Antibody mutations against a DUF3303 domain-containing protein

The target is a DUF3303 domain-containing protein from unclassified Acidimicrobiaceae: MIFHVYHYHNELTCPINDTDLFLSSFGSVVDSLEANNITVMGAWIDGPGHKSFYIIDADSADDIHNGLHPIIARGTAVITPVADLQKRSKEVAEGQ

The starting binder is an antibody Fv: VH: EVQLVESGGGLVQPGGSLRLSCAASGFTFSDPDMNWVRQAPGKGLEWVGQIFRKAKNYTTHYAESVKGRFTISRDDSKNSLYLQMNSLKTEDTAVYYCARLDSGGYYEHYWGQGTTVTVSS VL: DIVMTQTPLSLSVTPGQPASISCKSSQSSDDDYVPFFFNWVLQKPGQSPQRLIYEASNRASGVPDRFSGSGSGTDFTLKISRVEAEDVGVYYCMQESRGITFGQGTKLEIK

Predicted complex (target, then binder):
């Protein structure tokens, strides 16, 4: 199932001035997701806004929990199931 | 419209083999995972196994009751799902459903009408 | 592995009355993610199964609004506000984690 993950934090938890913390958190989260059987389709960061965005393909709740572990204490994750719009639109058109 | 049509069911003796097929249409077959689910006479639904989509390297998972005896495969170019059943037992007697099972609201569940496998001496 | 436990296993209801079915998952994961993989399925007599509820609380296409799902963590509930004769069948809770698990089923009958 494909999910959009919106992660946000604030100045109190931001690793902007701590290179080791950044590399162990946001710098490692894609690898952590992939190590937990999750395909990362994309990962983006808005550093000034304290936000990051991911599109992931995950098959269990435990995999999501374990995969997001590097950033779970760094802020809040909002997870939304999504679908591939272009593929869905093509299927609808072909079913007509 | 989405269709899943199972075939290949029949009567077989214990220890025998049987191959089920499922023909899919009305959707991009390569996109979802595919599943086999069975239901013994008068019993509940039992998951048999799944084969993941190409993006997950076509990995397979099986219920413990069939592991080592059953093999799931798919041919995305033919829109087809297969179940190879070996070393059949009387407890494998069931209706076998081909199913696209997806948790997301944008992907509906699709179940075939099933094909009956009877394992009897 | 995940075990899904349904209660009750059989339910006899007067038409127009409410019904409630509970399902408990043995999975101990974070409750924010578990509902994404949780479904309710109905098998009417002589028919293939059909999905009623996805992601714990969302009605599938064509499902009447008298059906509602709720729950989080390990505890989930299906409610029928007013049972009708067409609602007869076996209701399964279902978890779609890597591997799929069904509950034992709850047979709904009209009294």

The site on the target spans strand residues such as M1, F3, D57, I79 and P81, loop residues D59, S60 and V82 to D84, and helical residues from A61 to I72 and from K87 to E94. All structures and outcomes here are computed predictions, untested by experiment.

Binder residues are marked heavy-chain or light-chain and numbered sequentially along each chain, without a standard antibody scheme. Each design is compared with the parent, meaning the best design so far.

Light-chain E55, in CDR-L2, rests against target P81. Should you worry that E55D might wreck predicted binding?

Result: Yes, binding is predicted to worsen, and the starting design remains the parent. The variant cannot be placed reliably on the target. Aspartate keeps the charge but is one carbon shorter, so reach may matter here.

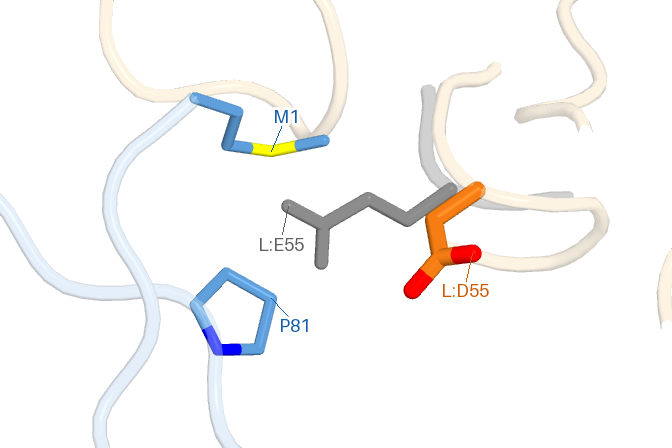
Light-chain E55D is laid onto the parent's pose near target M1 and P81, with the old side chain gray, the new one orange and target residues blue. Throughout, dashed lines are the polar contacts of just the one model drawn; some don't hold up in repeat predictions, and the text doesn't count them.

Heavy-chain P32, in CDR-H1, has no consistent contact with the target. Going by predicted binding, would you keep or toss P32Y?

Result: Keep; predicted binding improves, and this design becomes the parent. The tyrosine lies against target K87, and heavy-chain R100 gains a salt bridge to target E91. Among other shifts, heavy-chain D31 and D33 no longer sit close to target acids. The ring probably supplies a surface for the lysine's hydrocarbon stem, and losing proline may let the loop settle differently.

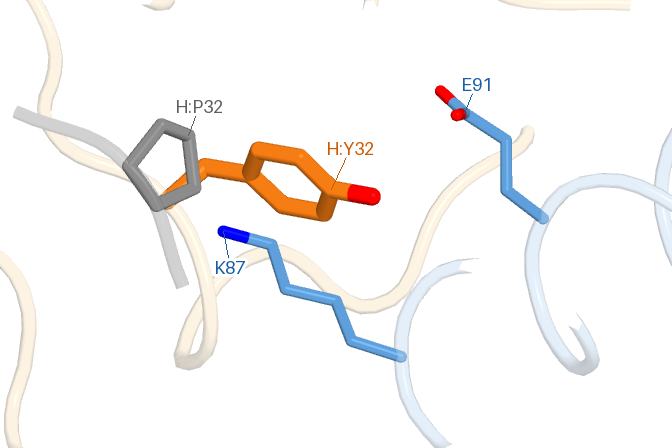
Heavy-chain P32Y is shown with target K87 and E91.

Heavy-chain Y106, in CDR-H3, leans on target V82 and A83. True or false: compared with the parent, Y106D changes predicted binding very little.

Result: True, and the parent stays. The aspartate still touches target A83 but not V82, while neighbouring heavy-chain Y107 loses contact with target K87 and R88. The ring at heavy-chain position 106 appears dispensable.

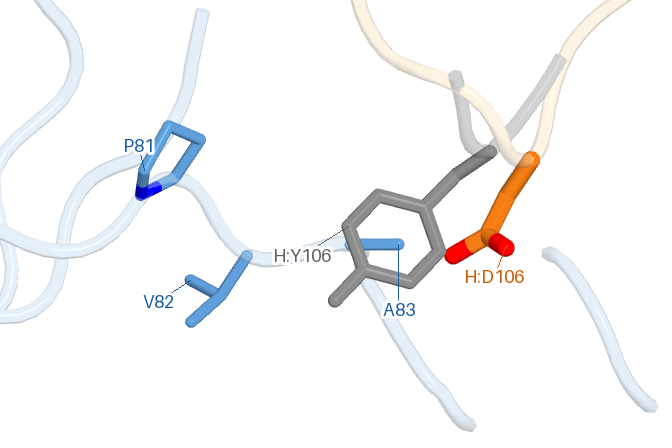
Heavy-chain Y106D is shown with target P81, V82 and A83.

Heavy-chain K56, in CDR-H2, forms salt bridges with target D57 and D59 and hydrogen-bonds to the D57 backbone. What is the expected affinity change for K56V?

Result: A large predicted decrease, so the lysine stays. No dependable bound arrangement emerges. Valine is short and uncharged, and presumably cannot replace an amine that reaches into this acidic patch.

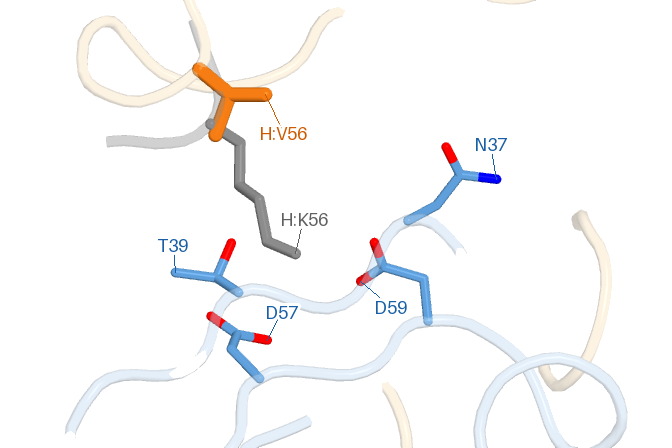
Heavy-chain K56V is laid onto the parent's pose near target N37, T39, D57 and D59.

Light-chain E55 still touches target P81 now that the parent carries heavy-chain P32Y. Is the antibody predicted to be a worse binder after light-chain E55D in this background?

Result: Yes, it is predicted to bind far worse, and the glutamate is retained. Again the antibody's position is uncertain. The repeat suggests that the longer side chain matters, although contact with a proline hardly explains so large a loss.

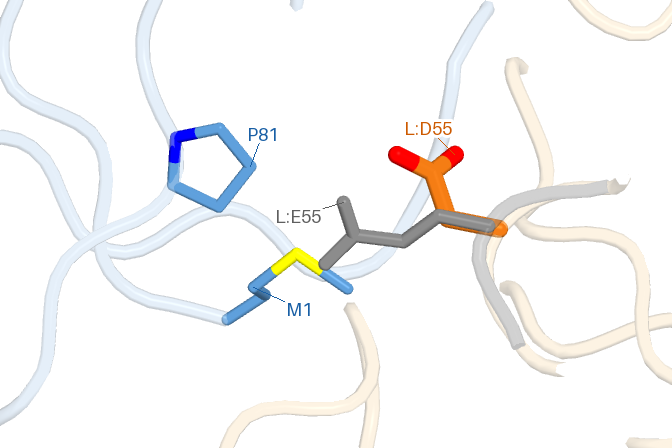
Light-chain E55D is overlaid on the parent's pose beside target M1 and P81.

Heavy-chain F52, in CDR-H2, sits against target D59. Is there reason to fear that F52R will spoil predicted binding?

Result: No, it is expected to enhance binding, and the mutation is carried forward. The arginine forms a salt bridge with target D59, while heavy-chain K56 gives up its own bridge to that residue. A positive group likely suits the carboxylate better than a nonpolar ring does.

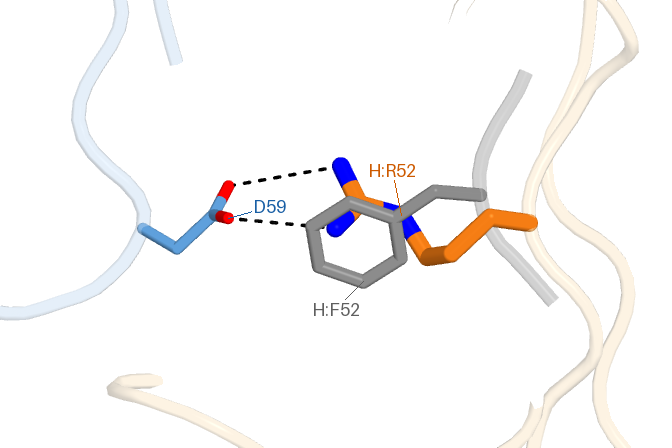
Heavy-chain F52R is shown with target D59.

Light-chain F36, in CDR-L1, nestles against target F3, I79 and P81. Is F36M one to keep or toss?

Result: Toss; modelled binding worsens. Methionine still meets target F3 and P81 but loses I79, and a new hydrogen bond from light-chain Y33 to the target H65 backbone does not compensate. A broad, rigid ring probably covers this hydrophobic strand surface better than a flexible chain.

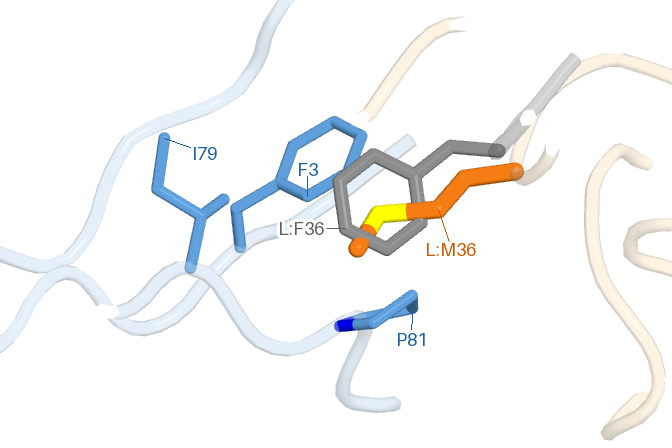
Light-chain F36M is shown with target F3, I79 and P81.

Heavy-chain D31, in CDR-H1, makes a salt bridge with target K90 and uses its backbone to hydrogen-bond to target K87. True or false: D31T leaves computed binding much as it is in the parent.

Result: True, so the parent is unchanged. Threonine preserves the backbone bond, but the salt bridge goes, as do the contacts of heavy-chain T28 with target K90 and E94. Those interactions seem to add little overall.

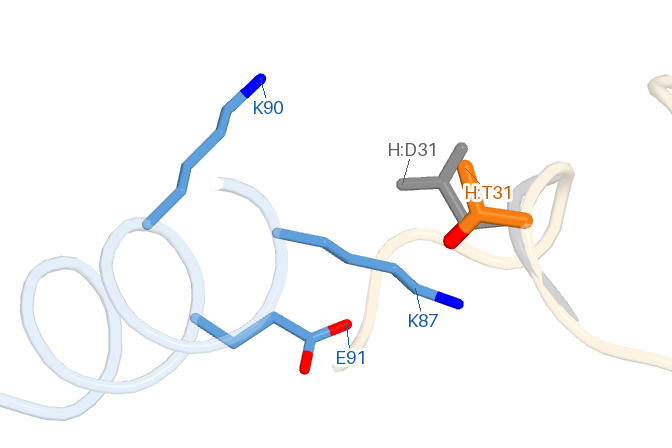
Heavy-chain D31T is shown with target K87, K90 and E91.

Light-chain D31, in CDR-L1, touches and hydrogen-bonds to target H65 but also lies near the negative charge of target D62. What affinity change is expected from D31S?

Result: A predicted increase, making this the new parent. The serine has no persistent target contact in this structure. Relief of repulsion from target D62 probably outweighs the lost hydrogen bond.

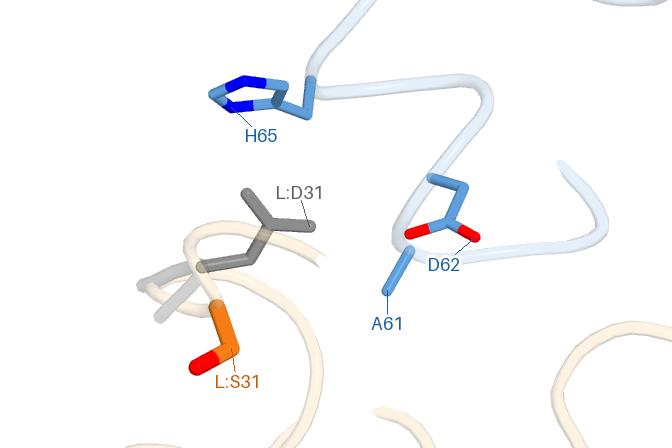
Light-chain D31S is shown with target A61, D62 and H65.

Light-chain R98, in CDR-L3, forms a salt bridge with target D63, touches and hydrogen-bonds to target S60, and bonds backbone to backbone with target D59. Does R98G make a worse predicted binder than the parent?

Result: No, it is predicted to bind better, and the glycine is adopted. Only the backbone bond survives at this position. Elsewhere, the heavy-chain T28 backbone gains a hydrogen bond to target E94, and heavy-chain Y107 regains contact with target A83. The local contacts do not explain the gain, though glycine may let the loop adopt a less strained shape.

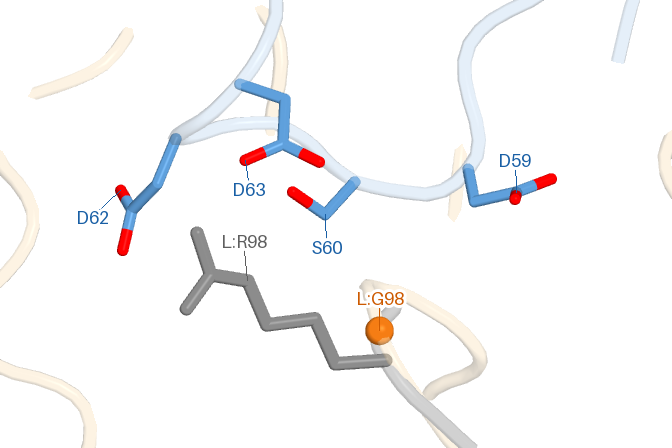
Light-chain R98G is shown with target D59, S60, D62 and D63.

Heavy-chain Y32 now lies along target K87 and hydrogen-bonds to target E91. Should you be concerned that Y32W might ruin predicted binding?

Result: No, it seems to leave computed binding alone, and the tyrosine stays. Tryptophan presses against both target residues without making the hydrogen bond. This suggests that aromatic surface matters more here than the tyrosine hydroxyl.

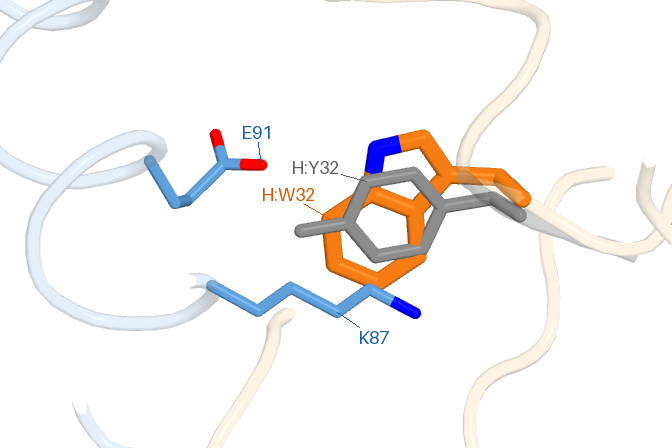
Heavy-chain Y32W is shown with target K87 and E91.

Light-chain F37, in CDR-L1, sits among target M1, F3, D59, S60, A61 and I64. Keep or toss F37N?

Result: Toss; predicted binding worsens sharply. The variant has no trustworthy placement on the target. Small, polar asparagine would likely leave this largely hydrophobic spot unfilled and be costly to shield from water.

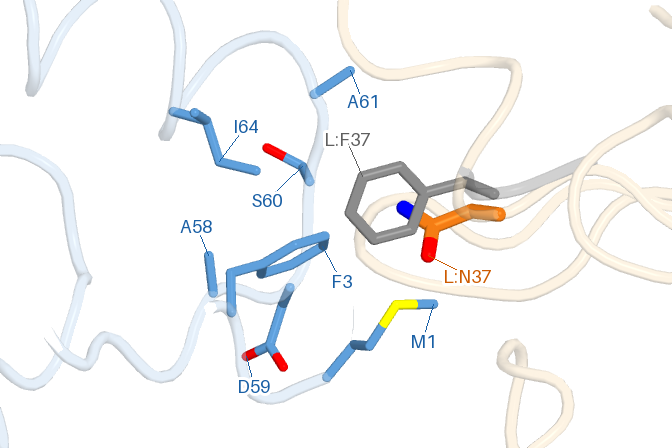
Light-chain F37N is laid onto the parent's pose among target M1, F3, A58, D59, S60, A61 and I64.

Light-chain S97, in CDR-L3, tucks against target S60 and hydrogen-bonds to the backbone of target A61. True or false: S97R makes little difference to predicted binding.

Result: False; modelled binding deteriorates greatly, and the parent stands. Arginine gains a salt bridge with target D62, but the serine's contacts disappear, along with the backbone bond between light-chain G98 and target D59. Its bulk probably disrupts a close fit that the new charge pair cannot replace.

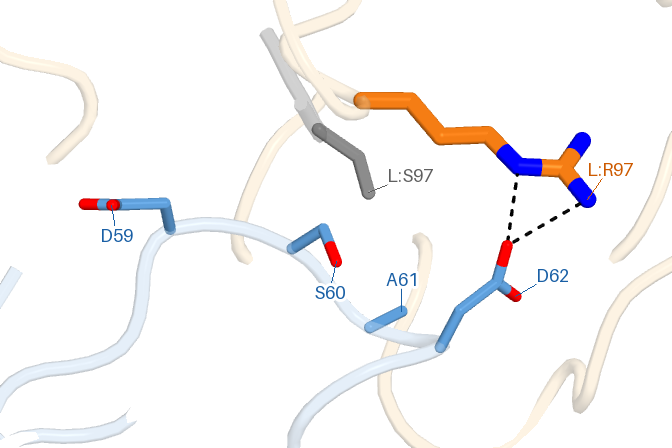
Light-chain S97R is shown with target D59, S60, A61 and D62.

In the current parent, light-chain S31 touches target H65. How is affinity expected to change with S31Q?

Result: No change to speak of is predicted, so the serine remains. Glutamine finds no lasting target contact. Both neutral residues fare alike, which fits the idea that the earlier gain here comes from removing a negative charge.

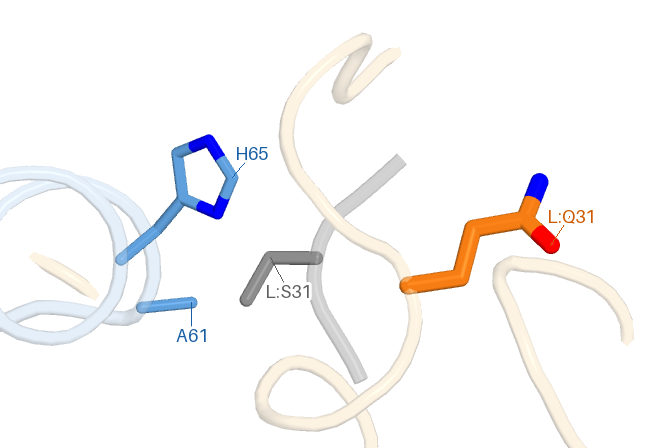
Light-chain S31Q is shown with target A61 and H65.

Light-chain Y33, in CDR-L1, lies across target A61, I64, H65 and I79. Is the Y33H design expected to be a worse binder than the parent?

Result: Yes, its predicted binding is much worse, and the mutation is dropped. Histidine touches the same target residues, while heavy-chain Y107 loses contact with target E91 and heavy-chain K56 gains a hydrogen bond to target T39. These contacts do not readily explain the drop. The smaller, more polar ring may cover the mostly hydrophobic patch less well.

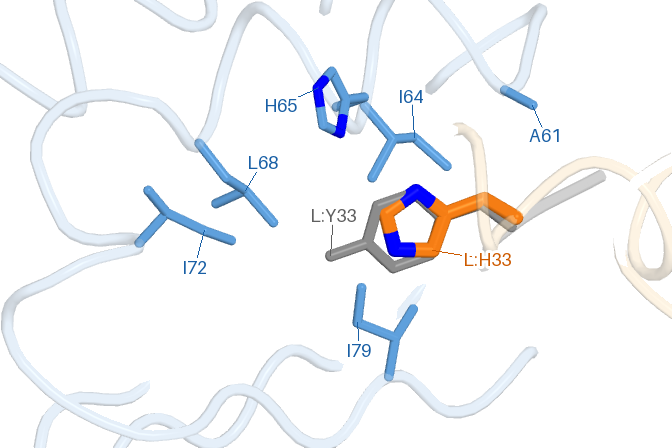
Light-chain Y33H is shown with target A61, I64, H65, L68, I72 and I79.

Heavy-chain R53, in CDR-H2, forms a salt bridge with target D57 but sits near the positive charge of target K87. Should you worry about predicted binding after R53N?

Result: No, computed binding is about the same, and the parent is kept. Asparagine makes no regular contact with the target. Losing an attraction and a repulsion together may roughly cancel out.

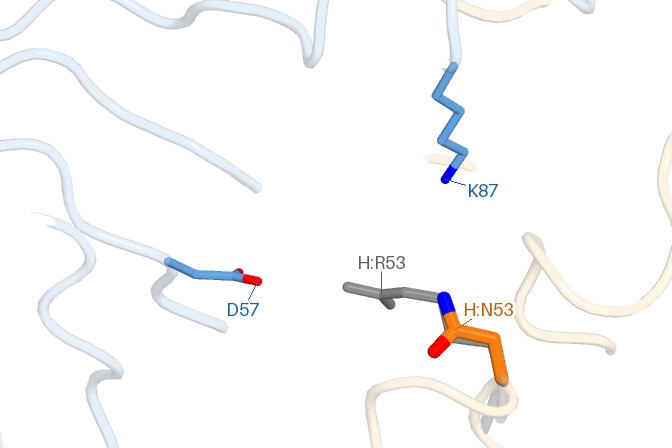
Heavy-chain R53N is shown with target D57 and K87.

The best design overall carries heavy-chain P32Y and F52R with light-chain D31S and R98G. It is predicted to bind far better than the start, and its interface is modelled with confidence.

Its sequence is: VH: EVQLVESGGGLVQPGGSLRLSCAASGFTFSDYDMNWVRQAPGKGLEWVGQIRRKAKNYTTHYAESVKGRFTISRDDSKNSLYLQMNSLKTEDTAVYYCARLDSGGYYEHYWGQGTTVTVSS VL: DIVMTQTPLSLSVTPGQPASISCKSSQSSDSDYVPFFFNWVLQKPGQSPQRLIYEASNRASGVPDRFSGSGSGTDFTLKISRVEAEDVGVYYCMQESGGITFGQGTKLEIK

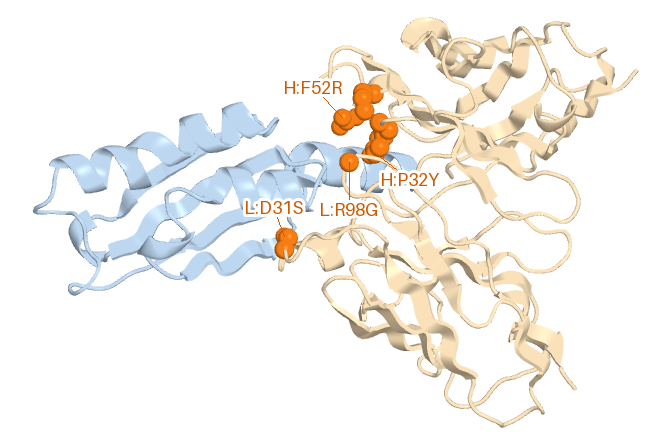
The whole final complex is shown with the target pale blue, the binder pale orange and the side chains that differ from the start as orange spheres.

Against this target, the predictions favor large aromatic side chains at light-chain Y33, F36 and F37, covering the hydrophobic surface around target M1, F3, I64, I79 and P81. The smaller, more polar or more flexible replacements tried there all lower predicted binding. Beside target P81, light-chain position 55 does better with glutamate than with the shorter aspartate.

Near the acidic target residues D57 and D59, the predictions favor long, positive side chains at heavy-chain positions 52 and 56. Near target D62, they favor a neutral residue over an acid at light-chain position 31. Positive charge does not suit the whole acidic stretch, however. Where CDR-L3 meets the backbone of target D59 to A61, small light-chain S97 and G98 are preferred to arginine, even though arginine forms a salt bridge from either position.

Against the target helix bearing K87 and E91, the predictions favor an aromatic residue at heavy-chain position 32, either tyrosine or tryptophan, while heavy-chain positions 31, 53 and 106 each tolerate the substitution tried. To preserve predicted binding, avoid shrinking the CDR-L1 aromatics, shortening light-chain E55, removing the charged reach of heavy-chain K56, placing an acid beside target D62, or crowding CDR-L3.